Scientist: What surface of the target does the binder cover?

Colleague: A hydrophobic patch formed by strands and neighbouring loops, with an acidic loop on one side and exposed backbone and an aspartate on the other. The target is the small subunit of molybdopterin converting factor from Parvularcula. All structures and outcomes here are computed predictions, not measurements.

Scientist: Here is the target sequence: MHVIFLGKFGDRFGPEAEIETDGLSTVADVMKRFDEDGALTASSTICVLDEEVVKPSAVIFGARELAFLPPVSGG

And here is the starting design, a two-helix minibinder of 73 residues: SKEEIFRQLRATVEEELSRLSSKLERLKRRLEEAGEGEGAEEIRREIRQVEREIRRQARELDFIINKLARAEQ

Predicted starting complex, target first:
Amino acid sequence: MHVIFLGKFGDRFGPEAEIETDGLSTVADVMKRFDEDGALTASSTICVLDEEVVKPSAVIFGARELAFLPPVSGG
Amino acid sequence: SKEEIFRQLRATVEEELSRLSSKLERLKRRLEEAGEGEGAEEIRREIRQVEREIRRQARELDFIINKLARAEQ
């Protein structure tokens, strides 16, 4: 699975990664693999699984790409 | 809908790129005014930071535009 870290996430985690999905079921499981301090798991992080905006509970089976975008700034 | 979300994200990123471009121009003028003087290195550091942010925003914009193109076909 190709993982893309956009915006500020790219500085923290690198712009991209390739991962094996063995033992991972959901987007949240992927987030936990990279996340040390909750930066990705913030409730307003935008998750894009292939072509769809999804919630962290979404199942990743069969997906090729997962992107994380930071939330839209309020001001 | 996902299209509306991506359109809103696009607008936000385009606005941020415009802001960063203006900031970069102001920093370049300040650097020219400082020349080899005190403060020039700090201004150069700020320029590098703004350029990195512009590259991040441009990359995000490219991602959003590609998702919108697929949704609209």

How do they meet?

Colleague: On the binder's first helix, Ile5, Phe6, Leu9 and Thr12 cover the target's Ile46, Val48, Val53 and Val72. From the second helix, Phe63 rests on the hydrophobic patch, with Arg56, Arg59, Lys67 and Arg70 making polar contacts around it. This design is our first reference, and any mutant that improves on the reference replaces it.

Scientist: What does L9F do in the first helix?

Colleague: It is predicted to bind worse. The binder's Leu9 lies against target Ile46 and Val72, whereas the mutant cannot be placed reliably on the target. Phenylalanine is also hydrophobic, so its larger, rigid ring may be the difficulty. Leucine stays.

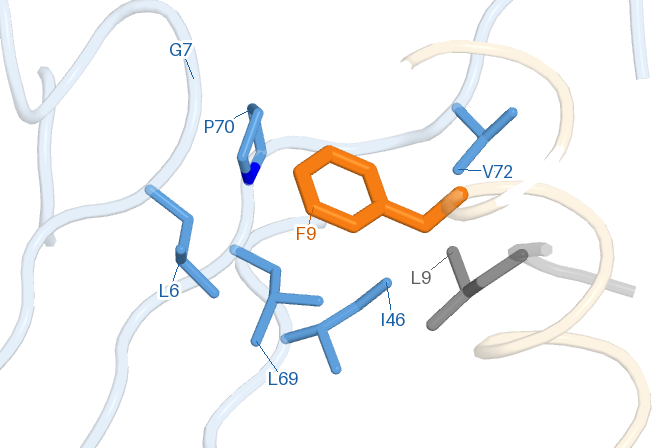
L9F near target Ile46, Leu69 and Val72, with the old side chain gray, the new one orange and target residues blue. These views use one predicted model apiece and draw its polar contacts as dashes; the text counts only contacts that most of the models share.

Scientist: And R59D together with F63W, in the second helix?

Colleague: Predicted binding is worse, so neither is kept. In the reference, binder Arg59 hydrogen-bonds to the backbone of target Phe5 and Pro15, and binder Phe63 sits against target Leu6, Val48, Ala67 and Leu69. The mutant has no dependable binding arrangement. The reversed charge, the larger ring or both could be responsible.

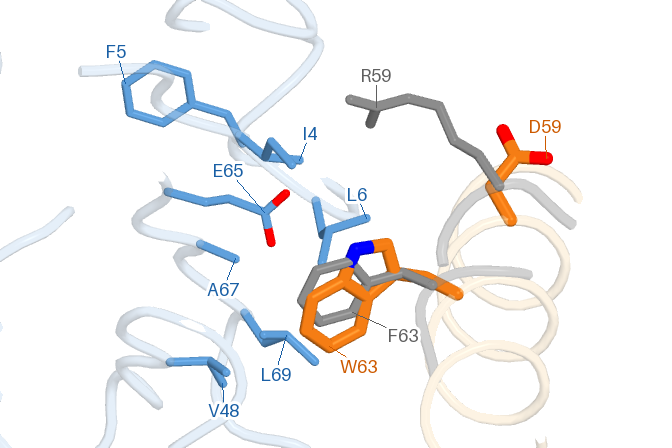
R59D and F63W with target Phe5, Leu6, Val48, Ala67 and Leu69.

Scientist: What about L20N, in the first helix?

Colleague: This mutant is predicted to bind better and becomes the reference. Neither leucine nor asparagine makes lasting contact with the target here. Elsewhere, binder Phe6 gains contact with target Glu51 and binder Arg56 with target Lys8. Binder Glu60 moves from target Leu69 to Gly7, and binder Lys2 eases off target Glu52. The effect seems indirect, and the contacts do not reveal its cause.

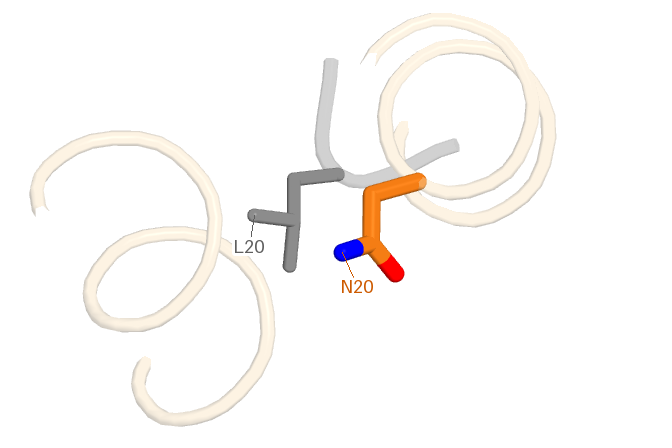
L20N on the binder, with no target residue near enough to draw.

Scientist: How does K2R fare, at the start of that helix?

Colleague: Predicted binding is about the same, so the reference stands. Binder Lys2 only grazes target Glu51 and Glu52, while arginine lies against Glu51 and forms a salt bridge with Glu52. However, binder Phe6 loses its contact with Glu51, so the gains and the loss may cancel.

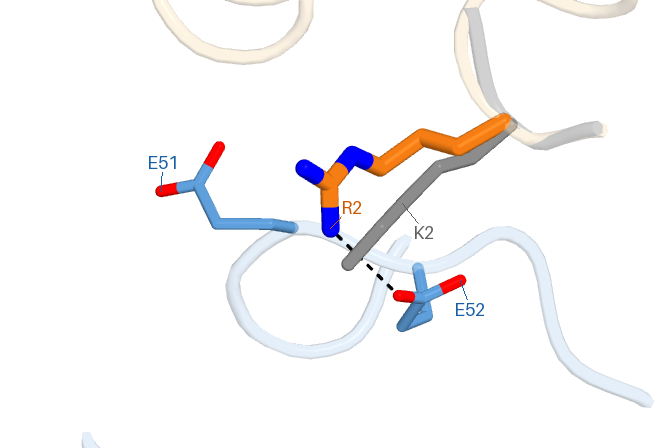
K2R beside target Glu51 and Glu52.

Scientist: Suppose K2R comes with R56Q, in the second helix?

Colleague: The pair is predicted to bind better, and both changes carry forward. Binder Arg2 makes the contacts just described. At binder position 56, arginine touches target Gly7 and Lys8 and forms a salt bridge with Asp11; glutamine keeps Gly7, leaves Lys8 and hydrogen-bonds to Asp11. Since K2R alone is neutral, R56Q probably supplies the gain, at least alongside Arg2. A neutral amide may suit this spot because it engages the aspartate without bringing positive charge near the lysine.

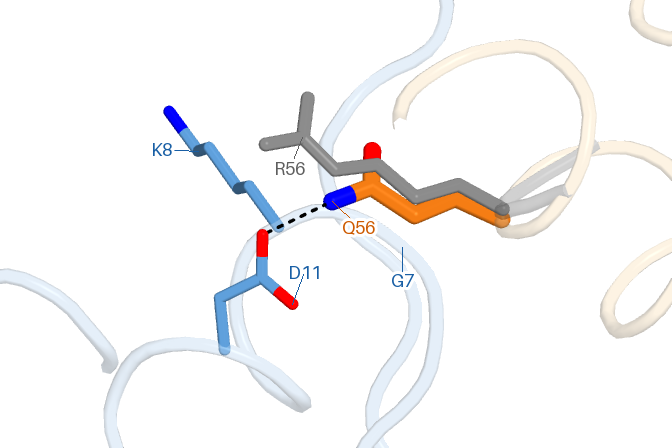
R56Q with target Gly7, Lys8 and Asp11.

Scientist: What happens with E60D, one turn further along?

Colleague: It is predicted to bind far worse, and glutamate stays. Binder Glu60 both rests against target Gly7 and hydrogen-bonds to its backbone. Aspartate keeps only the hydrogen bond, and binder Glu16 loses its bond to the backbone of target Ser73. Holding Gly7 with a shorter side chain may pull the binder out of its preferred position.

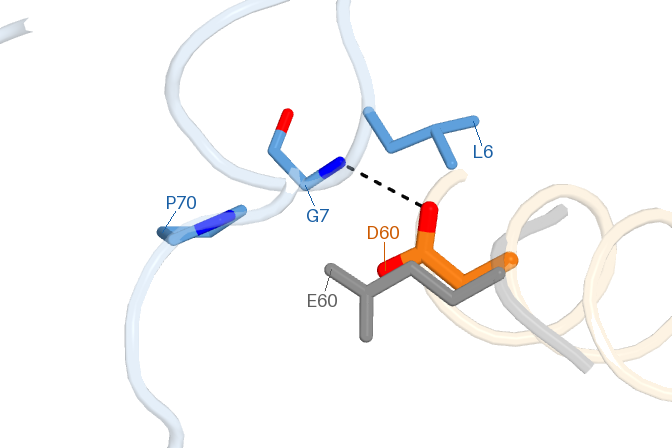
E60D near target Leu6, Gly7 and Pro70.

Scientist: And E60V combined with A71L, near the binder's end?

Colleague: Together they leave predicted binding essentially unchanged, and the pair is not adopted. Binder Val60 cannot make glutamate's hydrogen bond and only brushes target Leu6, Gly7 and Leu69. Binder Leu71 reaches target Glu51, where alanine has no regular contact. Binder Arg2 also loses its salt bridge to target Glu52, and binder Arg59 lets go of target Pro15. Opposing effects are possible, but this mutant alone cannot separate them.

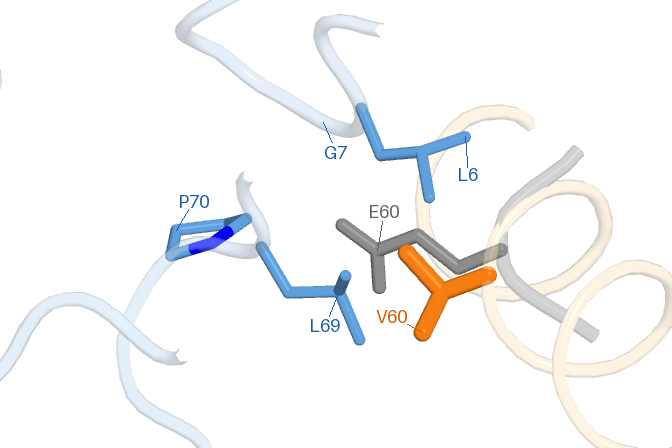
E60V with target Leu6, Gly7, Leu69 and Pro70.

Scientist: What does R70T do?

Colleague: It makes predicted binding worse, so arginine remains. Late in the second helix, binder Arg70 lies along target Glu51 and pairs with its charge. Threonine hardly reaches that glutamate, and binder Lys67 stops packing against it too. Length and positive charge both plausibly matter beside this acidic loop.

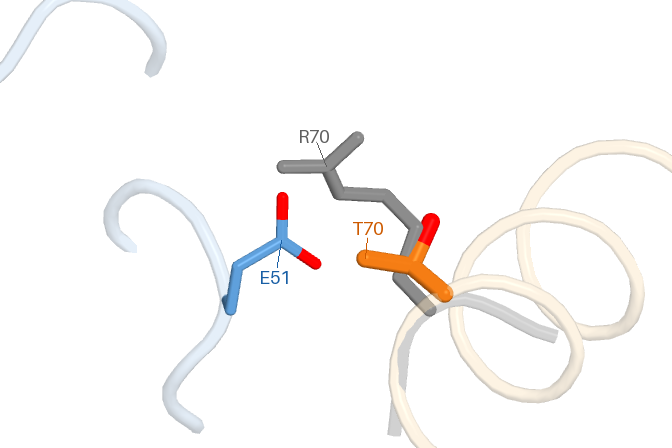
R70T beside target Glu51.

Scientist: How about K67Q, a turn earlier?

Colleague: That mutant is predicted to bind far worse and is dropped. Binder Lys67 hydrogen-bonds to the backbone of target Asp50 and forms salt bridges with target Glu51 and Glu65. Glutamine merely skims target Val48, Asp50 and Glu51. Binder Arg59 and Glu60 also lose hydrogen bonds to the target backbone, and new contacts from binder Arg2 and Arg52 do not compensate. The acidic site appears to need a positive charge.

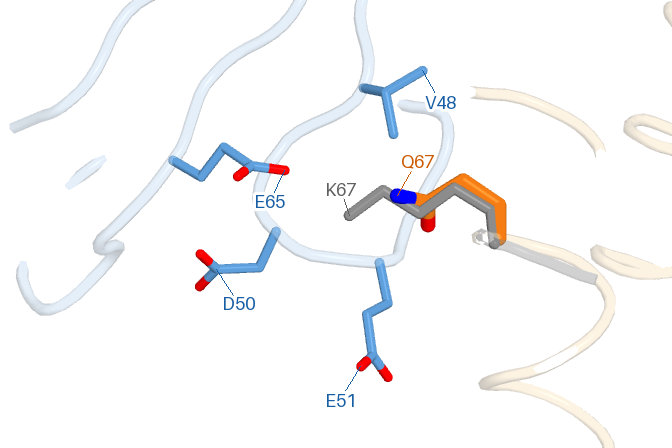
K67Q among target Val48, Asp50, Glu51 and Glu65.

Scientist: Back in the first helix, what about L9K?

Colleague: Binding is predicted to be far worse, so the reference holds. Binder Leu9 contacts target Ile46, but with lysine no trustworthy placement emerges. A likely reason is the cost of stripping water from a charged group against a hydrophobic surface.

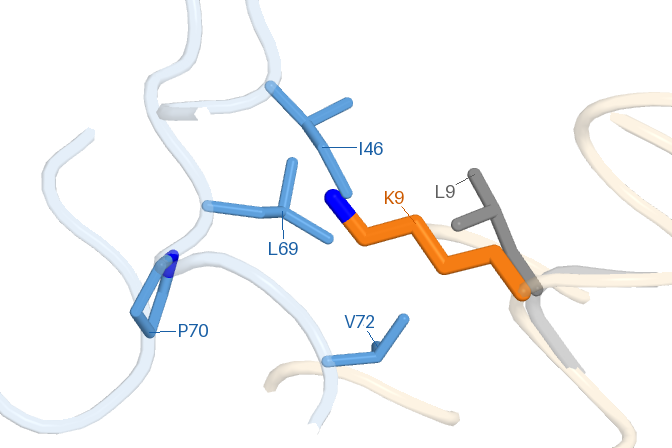
L9K laid onto the earlier design's pose, near target Ile46, Leu69, Pro70 and Val72.

Scientist: And L9N at the same position?

Colleague: It too is predicted to bind far worse and is not kept. Asparagine touches target Val72 instead of Ile46, and the binder shifts. Its Arg2 loses the salt bridge to target Glu52, its Thr12 leaves target Val72, and its Glu16 loses the bond to target Ser73. Even an uncharged polar group seems ill suited here.

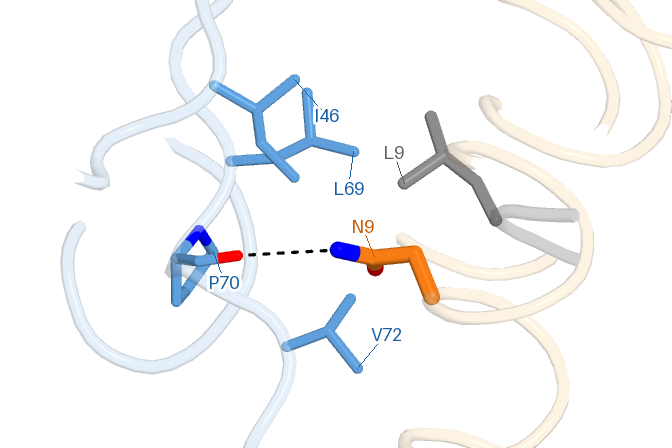
L9N with target Ile46, Leu69, Pro70 and Val72.

Scientist: What does A71L do by itself?

Colleague: It is predicted to bind better, giving a new reference. Binder Leu71 reaches target Glu51 as alanine does not, perhaps covering the nonpolar stem of that glutamate. The gain comes although binder Arg2 and Lys67 lose their salt bridges to target Glu52 and Glu51, respectively, and binder Ile64 leaves target Leu69. This suggests that E60V cancels the leucine's benefit in the earlier pair.

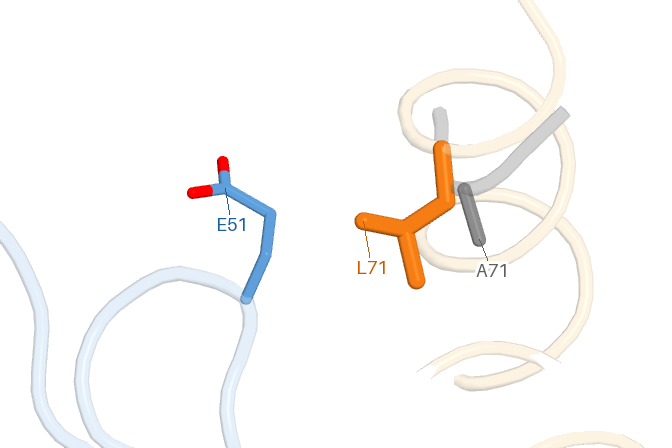
A71L beside target Glu51.

Scientist: How does F63K fare?

Colleague: Far worse, according to the prediction, so phenylalanine stays. The binder's ring sits among target Leu6, Val48, Ala67 and Leu69, and the lysine mutant finds no convincing fit. Replacing a broad nonpolar face with a flexible, charged chain probably removes a central anchor.

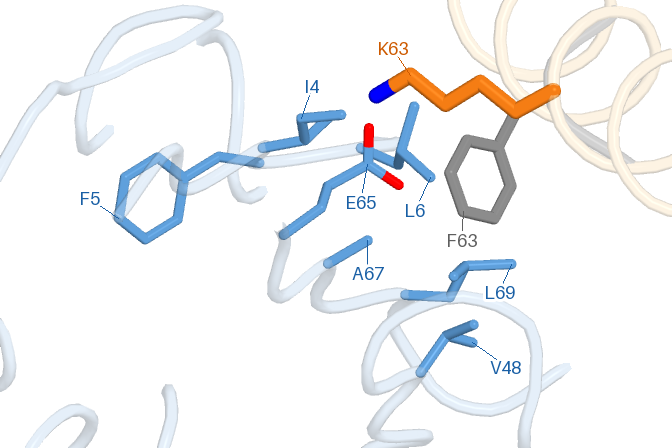
F63K laid onto the earlier design's pose, with target Leu6, Val48, Ala67 and Leu69.

Scientist: And K67L?

Colleague: This one is predicted to bind far worse, and lysine is retained. Leucine still touches target Glu51, but gives up the hydrogen bond to target Asp50 and the salt bridge to target Glu65. Binder Ile5 also leaves target Val53. Neither glutamine nor leucine can stand in for lysine, which points to its charged tip as the important feature.

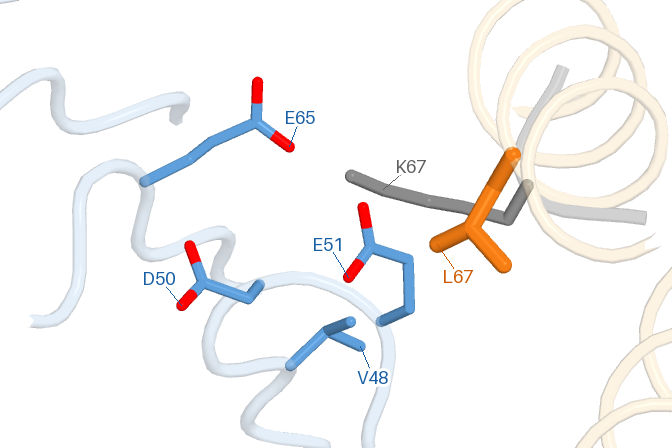
K67L among target Val48, Asp50, Glu51 and Glu65.

Scientist: What about L9I?

Colleague: Predicted binding hardly moves, so leucine stays. In the current reference, binder Leu9 makes only glancing contact with target Ile46 and Val53; isoleucine is just as light on those and on target Leu69 and Val72. Taken with the other substitutions, this suggests a preference for a medium-sized aliphatic side chain, even without tight packing.

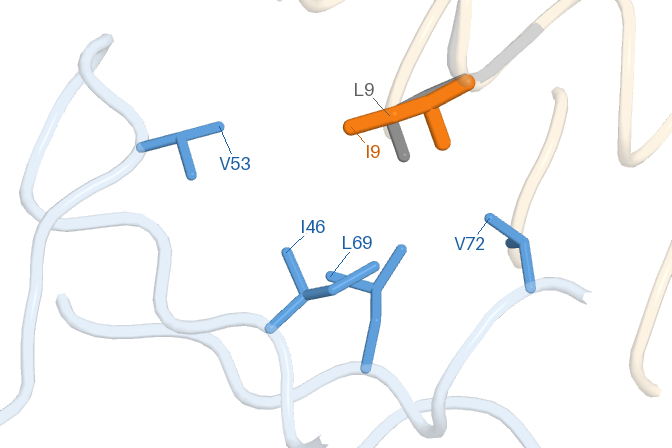
L9I with target Ile46, Val53, Leu69 and Val72.

Scientist: What does G35S do, in the loop between the helices?

Colleague: It makes no appreciable difference to predicted binding and is left out. Neither glycine nor serine at this binder position engages the target consistently, which fits the lack of effect.

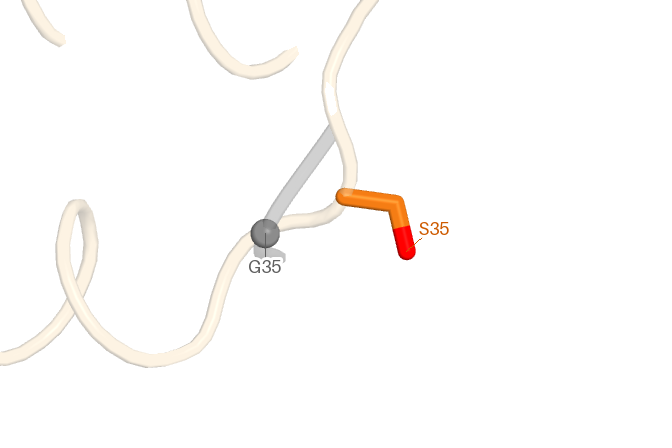
G35S on the binder, with no target residue near enough to draw.

Scientist: And E60P?

Colleague: The mutant is predicted to bind far worse, so glutamate remains. Proline rests on target Leu6 and Gly7 but lacks glutamate's hydrogen bond to Gly7. Binder Arg59 loses its bond to target Phe5 and its packing against Pro15, although binder Gln56 and Ile64 gain contacts. Proline has no backbone amide hydrogen and may distort the helix beside these interface residues.

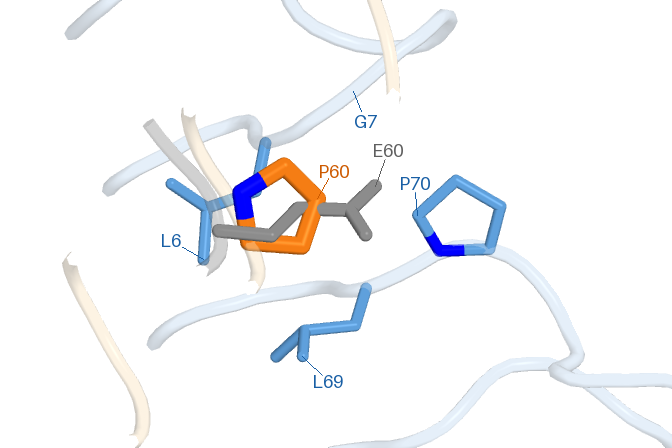
E60P near target Leu6, Gly7, Leu69 and Pro70.

Scientist: How does R59N compare?

Colleague: It is predicted to bind about as well as the reference, which is retained. Binder Arg59 bonds to the backbone of target Phe5 and Pro15 and touches Leu6 and Pro15. Asparagine instead bonds to the backbone of target Gly7, while binder Glu60 loses its own bond there. Binder Gln56 gains contact with target Lys8, and binder Ile64 with target Leu69. This exposed backbone can apparently be engaged in more than one way.

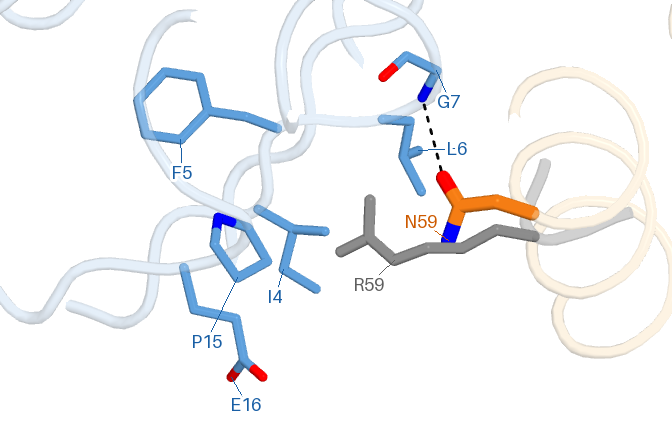
R59N with target Phe5, Leu6, Gly7 and Pro15.

Scientist: Which design comes out best overall?

Colleague: The one carrying K2R, L20N, R56Q and A71L. It is predicted to bind far better than the start, with a confidently modelled interface. Its sequence is: SREEIFRQLRATVEEELSRNSSKLERLKRRLEEAGEGEGAEEIRREIRQVEREIRQQARELDFIINKLARLEQ

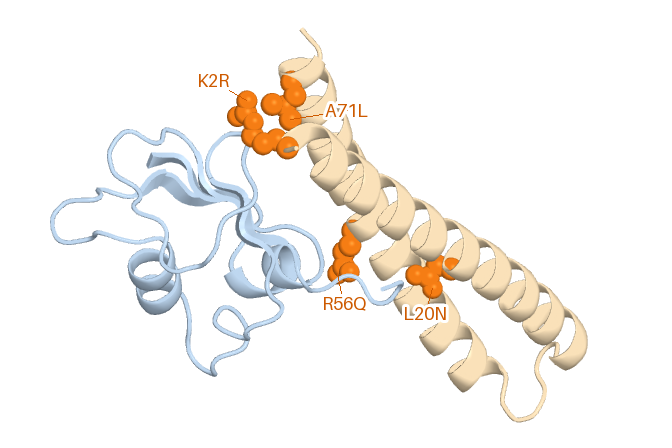
The whole final complex, with the target pale blue, the binder pale orange and side chains that differ from the start as orange spheres.

Scientist: So what does this target want from a binder?

Colleague: The predictions favor a hydrophobic centre: binder Phe63 on target Leu6, Val48, Ala67 and Leu69, with leucine or isoleucine at binder position 9. Binder Ile5, Phe6 and Thr12 extend that surface, and binder Glu16 bonds to target Ser73, though no mutant tests those positions.

At the acidic loop, they favor the binder's positive Lys67 and Arg70, with Leu71 against target Glu51. Lysine and arginine look comparable at binder position 2. On the opposite side, they favor hydrogen-bonding side chains on the binder: glutamine at 56, arginine or asparagine at 59, and glutamate at 60. Away from the interface, binder Asn20 helps for reasons that remain unclear.

They disfavor polar, charged or bulky aromatic replacements at binder position 9, lysine at 63, loss of positive charge at 67 or 70, and aspartate, proline or probably valine at 60.